The target was the ribonuclease VapC from Alphaproteobacteria.

Target sequence: MKYLLDTNVLKELSRPKPHDNAKAWLSKVDDLDLAISVISVREITKGIEKKRKTDELVADRLAAAAQQIFTAYEGRIIPVDQKVATVWGGHLGRGDKNIDDVGLAATAQVHGLLVVTRNEEDFVGRGVAVLNPFKTPAKLITPA

Starting minibinder sequence: MTEEEKKEFEEIKRELAEEFPDIFVFNEDGTLRMRENLDPEEAEDAEAIIEESEKAGVEEFVKAFQFYLLYQYLSN

The two are predicted to dock like this:
């Protein structure tokens, strides 16, 4: 595993026609090198349950799509263990208030992964390498 | 295609038009089409779903529909 996808990249790759640059980057990457965080699982599940309050049938279809994604990443969905939680808590204790982005960065730090995002500015300065595959050429930022 | 598969195709088409009435509409012959004057990205996504609706693969259409819903509702 080399790459930790943020939730928005994961959603983009679910589009019927993903962004050309992201698709081109993905074609050069081994699928086994892609990982997602349980934080993304929580974000997607939260969105599904929010929709369920107004439309149970659509929420069931969303859950089916989410399950296909989670099945495809089986063995590559990274949990928040004690090591990740410690790094995550440290960042939050030093005043970083973006809870989920900090958690994704902490996961990448512990596992030596490169964060793949469309919004590299959300991860710069959090001790992780960042890749934006939506840029031409793909924009790589080394850890600060 | 079995009668069960045909029923599922038609149910998904109805769901698309119901959930996204500003994007999808039925022709008089019962086929699905996208509305005019869609944003180009929205039109591309809608066209991909319509293309899947015209193929014989129910499993592929169900999957495409489910992922289309995921993007539409969870992209915000």
């Amino acid at each position: 595993m080399k790459y930790l996808l943020d939730t928005n990249v994961l959603k983009e790759l679910s589009r019927p026609k993903p962004h050309d640059n992201a698709k081109a980057w993905l074609s050069k990457v081994d699928d086994l090198d892609l990982a997602i965080s349980v934080i993304s699982v929580r974000e997607i599940t939260k969105g599904i349950e929010k929709k369920r309050k107004t439309d149970e049938l659509v929420a069931d279809r969303l859950a089916a799509a989410a399950q296909q994604i989670f099945t495809a990443y089986e063995g590559r969905i990274i949990p928040v263990d004690q090591k990740v939680a410690t790094v995550w808590g440290g960042h939050l204790g030093r005043g970083d208030k973006n809870i989920d982005d900090v958690g994704l960065a902490a996961t990448a730090q512990v596992h030596g992964l490169l964060v793949v995002t469309r919004n590299e500015e959300d991860f710069v300065g959090r001790g992780v390498a960042v890749l934006n595959p939506f840029k031409t050429p793909a924009k790589l930022i080394t850890p600060a | 295609m079995t009668e069960e598969e045909k029923k599922e195709f038609e149910e998904i088409k109805r769901e698309l038009a119901e959930e996204f009435p500003d994007i999808f509409v039925f022709n008089e012959d019962g086929t699905l089409r996208m509305r005019e004057n869609l944003d180009p990205e929205e039109a591309e996504d809608a066209e991909a779903i319509i293309e899947e609706s015209e193929k014989a693969g129910v499993e592929e259409f169900v999957k495409a529909f489910q992922f289309y819903l995921l993007y539409q509702y969870l992209s915000n």

All the structures and binding effects described here were predicted by computer, and none was measured.

The first design, p.Phe65Ile + p.Tyr71Leu, was predicted to diminish binding relative to the starting binder. In the binder's third helix, Phe65 had rested against target Arg61, while Tyr71 had touched and hydrogen-bonded to target Arg15. Flat aromatic rings lie well along arginine side chains, so losing both may have mattered, but the variant could not be placed reliably. The starting binder remained the baseline.

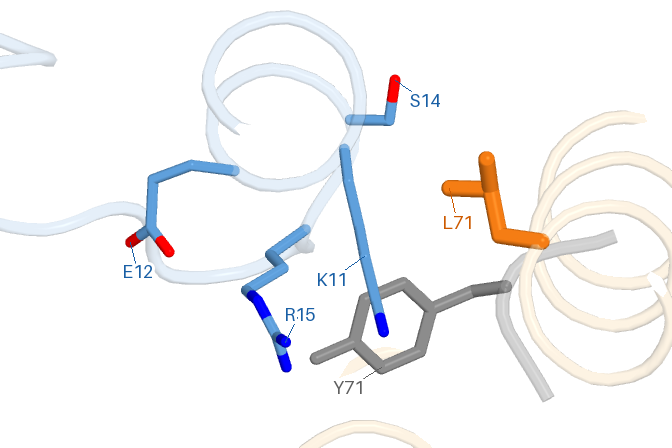
The p.Tyr71Leu site near target Lys11, Glu12, Ser14 and Arg15, with the old side chain gray, the new one orange and target residues blue, as in all close-ups. Throughout, dashed lines are the polar contacts of just the one model drawn; a bond that most other predictions lack is treated as absent in the text.

With p.Leu16Met + p.Glu19Lys + p.Phe65Tyr, predicted binding rose sharply. Glu19, in the binder's first helix, had sat near the like charge of target Asp55. Lysine turned that repulsion into a salt bridge and still touched target Val58. Binder Met16 made no lasting contact, and Tyr65 kept a ring on target Arg61. The charge reversal was the likeliest cause, though it was not tested alone. This became the baseline.

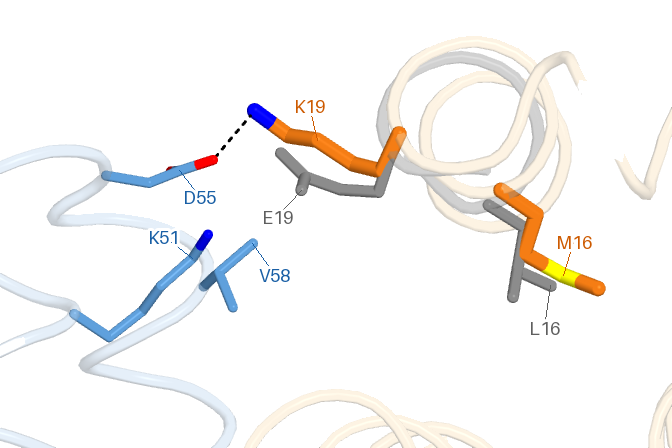
The mutations p.Glu19Lys and p.Leu16Met, with target Lys51, Asp55 and Val58.

Next came p.Asp45Glu + p.Phe67Ser + p.Tyr71Phe + p.Ser75Asp, predicted to diminish binding greatly. No dependable complex emerged, leaving only the old contacts as clues. Binder Asp45 had paired with target Arg15, Tyr71 had leaned on it, and Ser75 had merely grazed the target. Binder Phe67 had nestled among target Ser14, Ala65, Gln68 and Ile69, a space that serine was probably too small to fill.

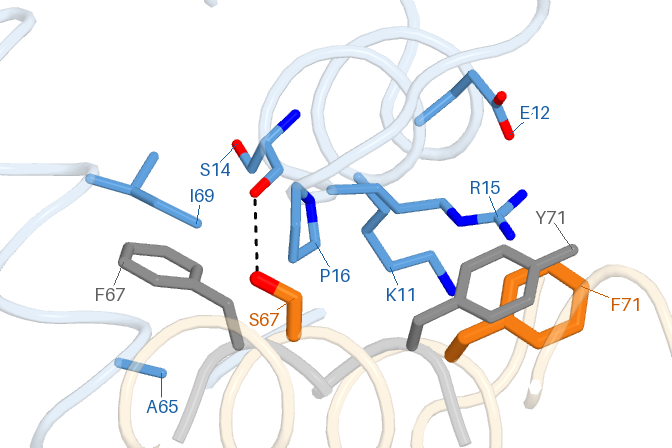
The mutations p.Phe67Ser and p.Tyr71Phe, with target residues including Ser14, Arg15, Ala65 and Ile69.

For p.Glu15Arg + p.Glu41Asp + p.Asp45Tyr + p.Leu69Phe, the prediction was a steep loss of binding. Binder Glu15 and Asp45 had formed salt bridges with target Arg61 and Arg15, respectively. Arginine and tyrosine could supply neither, and the new arginine risked repelling its former partner. The binder's position became uncertain, so the roles of its shorter acid at 41 and bulkier residue at 69 stayed unknown.

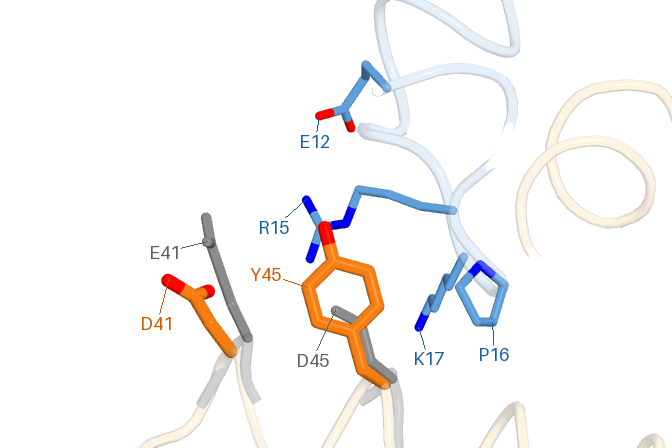
The mutations p.Asp45Tyr and p.Glu41Asp, laid onto the earlier design's pose near target Glu12, Arg15, Pro16 and Lys17.

The pair p.Glu44Asp + p.Tyr71Phe left predicted binding essentially unchanged. In the binder's second helix, the shorter Asp44 drew back from target Lys17, while in the third, Phe71 lay against target Arg15 as tyrosine had. Neither the hydroxyl nor the close lysine contact seemed essential. The baseline stayed as it was.

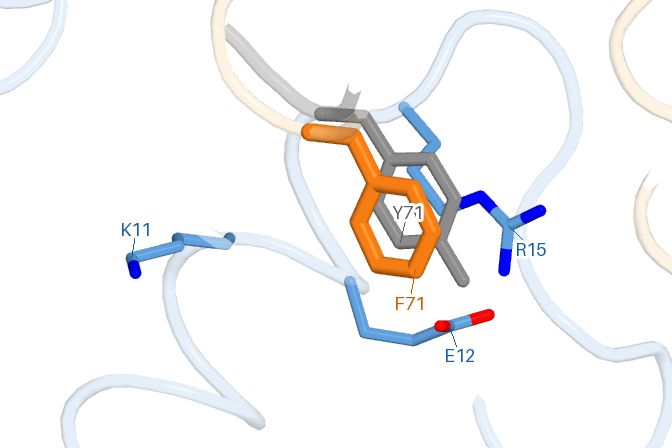
The mutation p.Tyr71Phe beside target Lys11, Glu12 and Arg15.

The design p.Tyr68Leu + p.Tyr73Gln was predicted to diminish binding severely. Binder Tyr68 had covered target Pro16, and binder Tyr73 had spanned target Lys51, Val58 and Leu62. Proline stacks well with aromatic rings, and glutamine is a poor cover for hydrophobic side chains. Either loss could have been responsible, and no trustworthy arrangement was found.

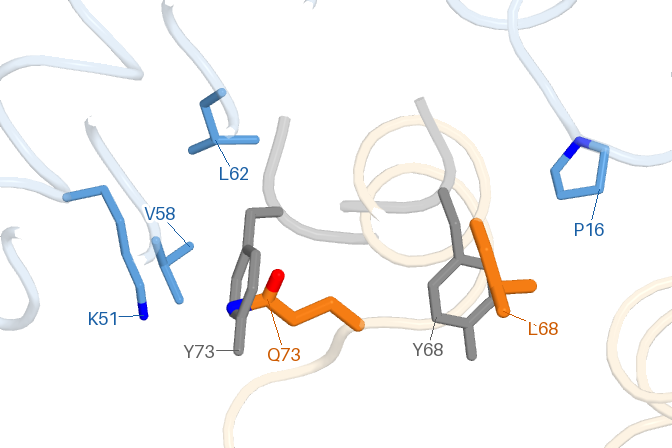
The mutations p.Tyr73Gln and p.Tyr68Leu, laid onto the earlier design's pose by target Pro16, Lys51, Val58 and Leu62.

The combination p.Ile12Val + p.Glu52Ile + p.Ala64Thr + p.Gln66Glu was predicted to boost binding. Binder Glu66 gave up glutamine's contacts with target Ala65 and Gln68 but formed a salt bridge with target Arg61. Binder Thr64 reached target Pro16, which alanine had not, and binder Asp45 settled against that proline too. Binder positions 12 and 52 had little or no contact, so the new charge pair and added packing probably explained the gain. All four mutations entered the baseline.

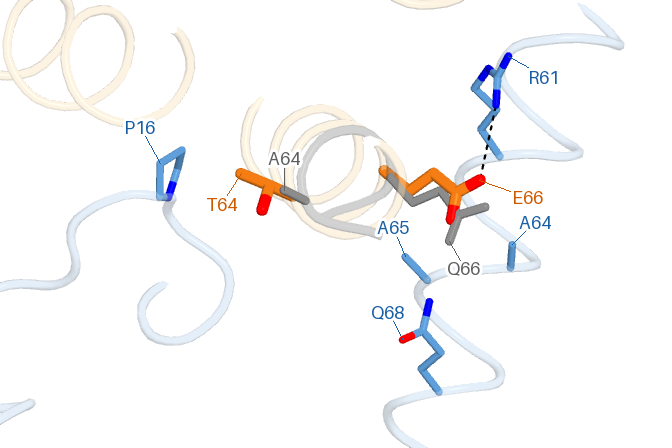
The mutations p.Gln66Glu and p.Ala64Thr, with target Pro16, Arg61, Ala64, Ala65 and Gln68.

A large drop in predicted binding followed p.Val12Lys + p.Glu41Lys + p.Phe67Gln + p.Leu74Ile. The binder's new lysines put positive charge near target Arg61 and Arg15, the latter formerly paired with binder Glu41. The ring at binder position 67 was gone, and isoleucine reshaped a tail residue that had fitted against target Ile44, Gly47 and Leu62. Without a credible model of the complex, these effects could not be separated.

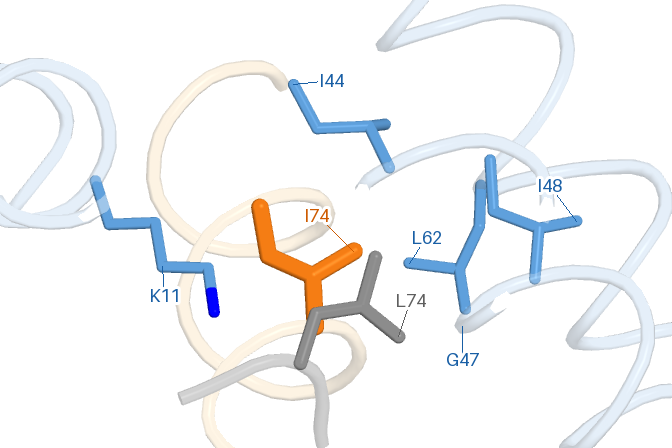
The mutation p.Leu74Ile among target Lys11, Ile44, Gly47, Ile48 and Leu62.

Predicted binding fell heavily with p.Ala48Leu + p.Tyr65Lys + p.Phe67Tyr. The binder found no well-defined placement, and each mutation was a plausible cause. Leucine added bulk where binder Ala48 had met target Pro16, lysine brought a like charge toward target Arg61, and tyrosine introduced a hydroxyl into the partly hydrophobic site of binder Phe67.

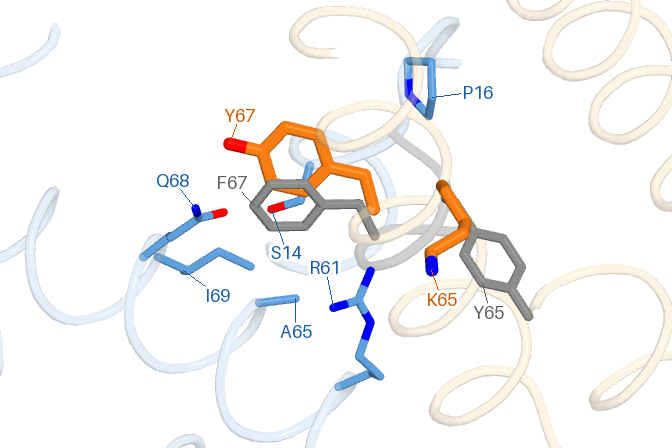
The mutations p.Phe67Tyr and p.Tyr65Lys, with target residues including Ser14, Arg61, Ala65 and Ile69.

The mutations p.Glu41Asp + p.Tyr71Leu + p.Ser75His were together predicted to diminish binding markedly. Binder Asp41 lost the salt bridge that the longer glutamate had made with target Arg15. Binder Leu71 still touched that arginine but traded target Glu12 for Lys11, and binder His75 stayed peripheral. Binder Asp45 and Tyr68 also came away from target Pro16, suggesting a looser grip on this whole target loop.

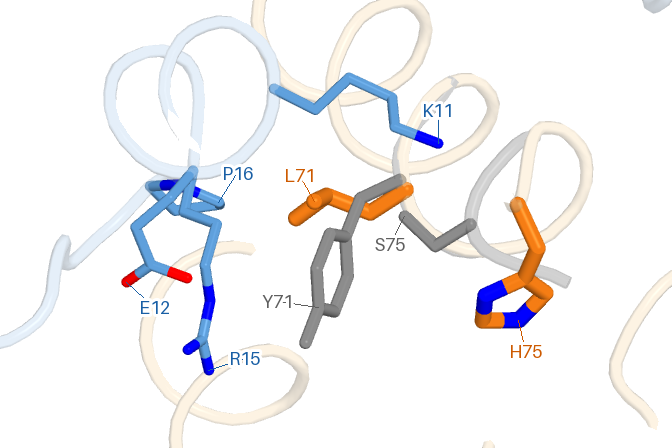
The mutations p.Tyr71Leu and p.Ser75His near target Lys11, Glu12, Arg15 and Pro16.

With p.Thr64Ala + p.Tyr65Phe + p.Glu66Gln + p.Tyr68Phe, binding was predicted to be far weaker. Binder Gln66 recovered its hydrogen bond to target Gln68 at the expense of the salt bridge to target Arg61, which binder Phe65 still touched. Binder Ala64 and Phe68 only brushed target Pro16, and binder Asp45 lost its contact there. Chemically modest changes had apparently undone both a charge pair and much of the proline's cover.

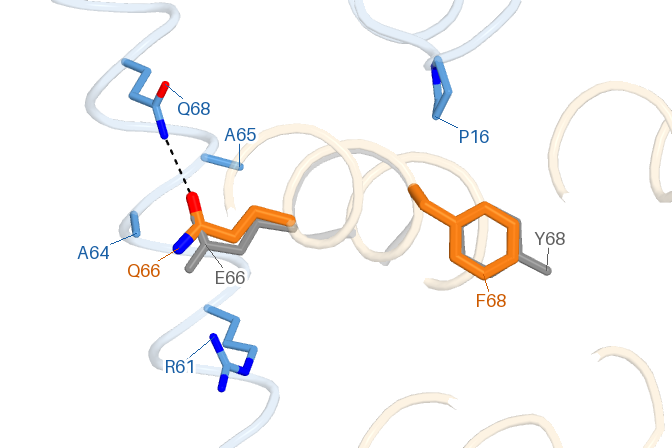
The mutations p.Glu66Gln and p.Tyr68Phe, with target Pro16, Arg61, Ala64, Ala65 and Gln68.

The prediction for p.Glu15Trp + p.Tyr73Gln was a major loss of binding. Tryptophan could not replace binder Glu15's salt bridge to target Arg61, and glutamine removed the binder's ring from target Lys51 and Val58. Both designs carrying Gln73 lacked a reliable binding mode, which pointed to a role for the tyrosine without isolating it.

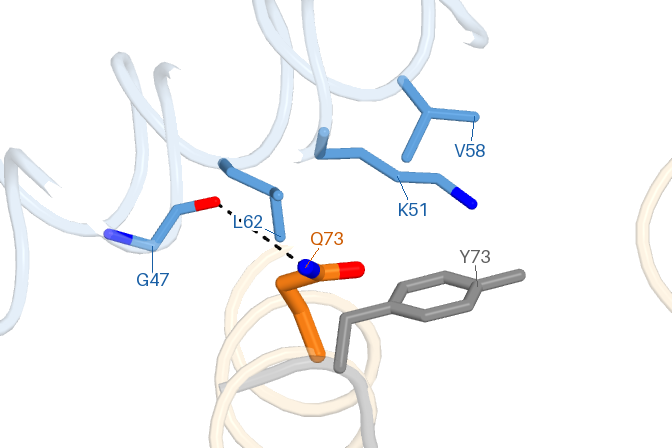
The mutation p.Tyr73Gln beside target Gly47, Lys51, Val58 and Leu62.

The design p.Lys63Asn + p.Glu66Asp was predicted to diminish binding substantially. Binder Asn63 hydrogen-bonded to target Gln68, where lysine had simply rested, and binder Asp66 kept the salt bridge to target Arg61. Binder Glu15 slipped off target Leu57, while binder Leu70 gained target Leu62. These shifts did not explain so large a loss. Asparagine and aspartate both favor helices less than the residues they replaced, which may have contributed.

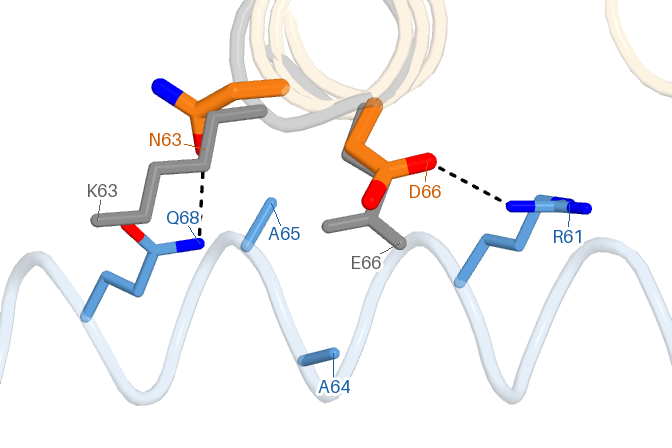
The mutations p.Glu66Asp and p.Lys63Asn, with target Arg61, Ala64, Ala65 and Gln68.

Under p.Glu15Gln + p.Ala48Leu + p.Lys63Gly + p.Tyr68Ala, predicted binding declined steeply. The binder lost an acid facing target Arg61 and the side chain that had met target Gln68. Around target Pro16, it gained bulk at 48 and lost a ring at 68. Glycine might also have loosened the third helix, but the complex was too uncertain to say.

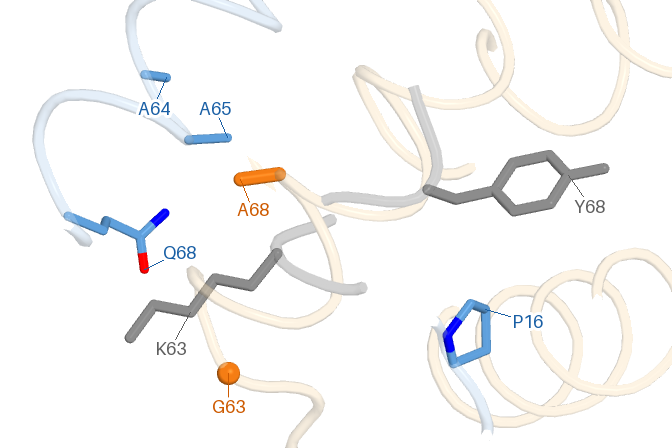
The mutations p.Tyr68Ala and p.Lys63Gly, laid onto the earlier design's pose near target Pro16, Ala64, Ala65 and Gln68.

A strong reduction in binding was predicted for p.Asp45Pro + p.Thr64Ala + p.Phe67Arg. Binder Arg67 hydrogen-bonded to target Gln68 and the backbone of target Ser14, but abandoned target Ala65 and Ile69. Proline, which tends to disrupt helices, removed binder Asp45's salt bridge to target Arg15, and binder Glu41 lost its bridge as well. Binder Ala64 scarcely reached target Pro16. The new hydrogen bonds evidently did not offset these losses.

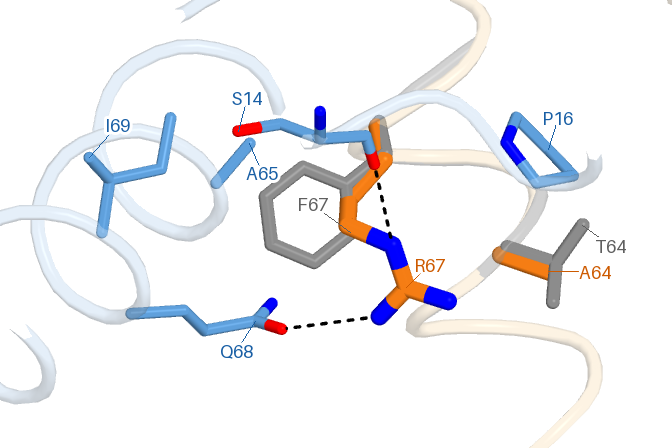
The mutations p.Phe67Arg and p.Thr64Ala, with target Ser14, Pro16, Ala65, Gln68 and Ile69.

The pair p.Lys55Asn + p.Ser75Glu was predicted to boost binding. In the binder's tail, Ser75 had only skimmed target Lys11, whereas the longer, negative glutamate formed a salt bridge with target Lys50. Binder Tyr71 also gained contact with target Ser14. Binder position 55 stayed clear of the target, making the new bridge the more likely explanation. This design became the baseline.

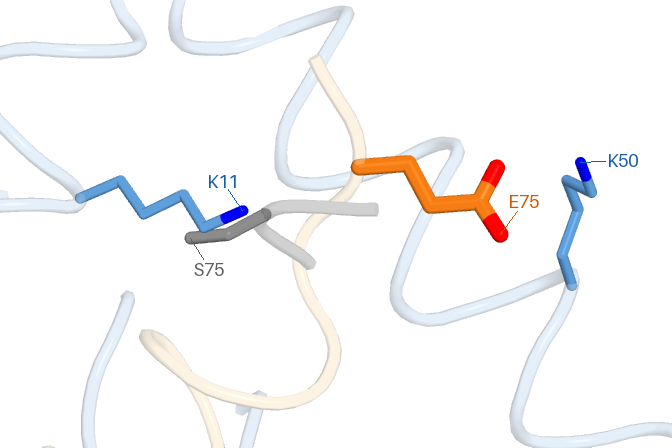
The mutation p.Ser75Glu near target Lys11 and Lys50.

For p.Val12Ile + p.Glu44Leu + p.Glu66Arg + p.Leu74Gln, the prediction was much diminished binding. Binder Arg66 lay along target Arg61, Ala64 and Ala65, but replaced a salt bridge with like charges. Binder Gln74 lost both the contact with target Ile44 and the backbone hydrogen bond to target Lys11. Binder Leu44 gained packing on target Lys17 and binder Ile12 remained marginal, so the damage probably came from positions 66 and 74.

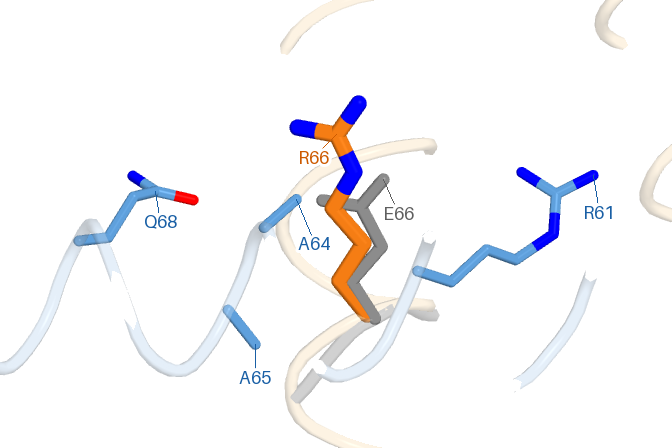
The mutation p.Glu66Arg, with target Arg61, Ala64, Ala65 and Gln68.

The best design overall therefore combined p.Ile12Val + p.Leu16Met + p.Glu19Lys + p.Glu52Ile + p.Lys55Asn + p.Ala64Thr + p.Phe65Tyr + p.Gln66Glu + p.Ser75Glu. It had a confidently modelled interface and was predicted to bind far better than the starting binder.

Final sequence: MTEEEKKEFEEVKREMAEKFPDIFVFNEDGTLRMRENLDPEEAEDAEAIIEISENAGVEEFVKTYEFYLLYQYLEN

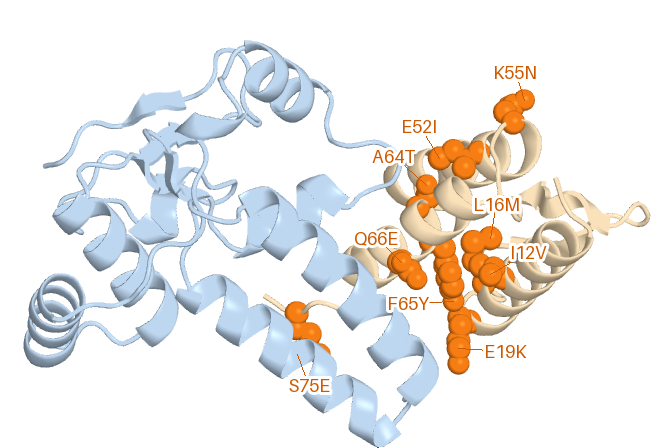
The whole final complex, with the target pale blue, the binder pale orange and side chains that differ from the start as orange spheres.

Because mutations always came in groups, the preferences at individual positions remained inferences. The predictions favored matching the target's charges: binder Glu15 and Glu66 for target Arg61, binder Glu41 and Asp45 for target Arg15, binder Glu75 for target Lys50, and binder Lys19 for target Asp55.

They also favored close packing, mostly from the third helix. Binder Phe67 occupied the site by target Ala65 and Ile69, binder Tyr73 covered target Val58 and Leu62, and binder Leu74 met target Lys11 and Ile44. Aromatic rings at binder positions 65 and 71 suited the target's arginines, with phenylalanine apparently tolerated at 71. Target Pro16 was best surrounded by a small Ala48, Thr64 and Tyr68 from the binder.

The predictions argued against positive charges facing either arginine, shortening the binder's glutamates at 41 or 66, polar replacements at 67, 73 or 74, extra bulk at 48, and proline or glycine within the contacting helices.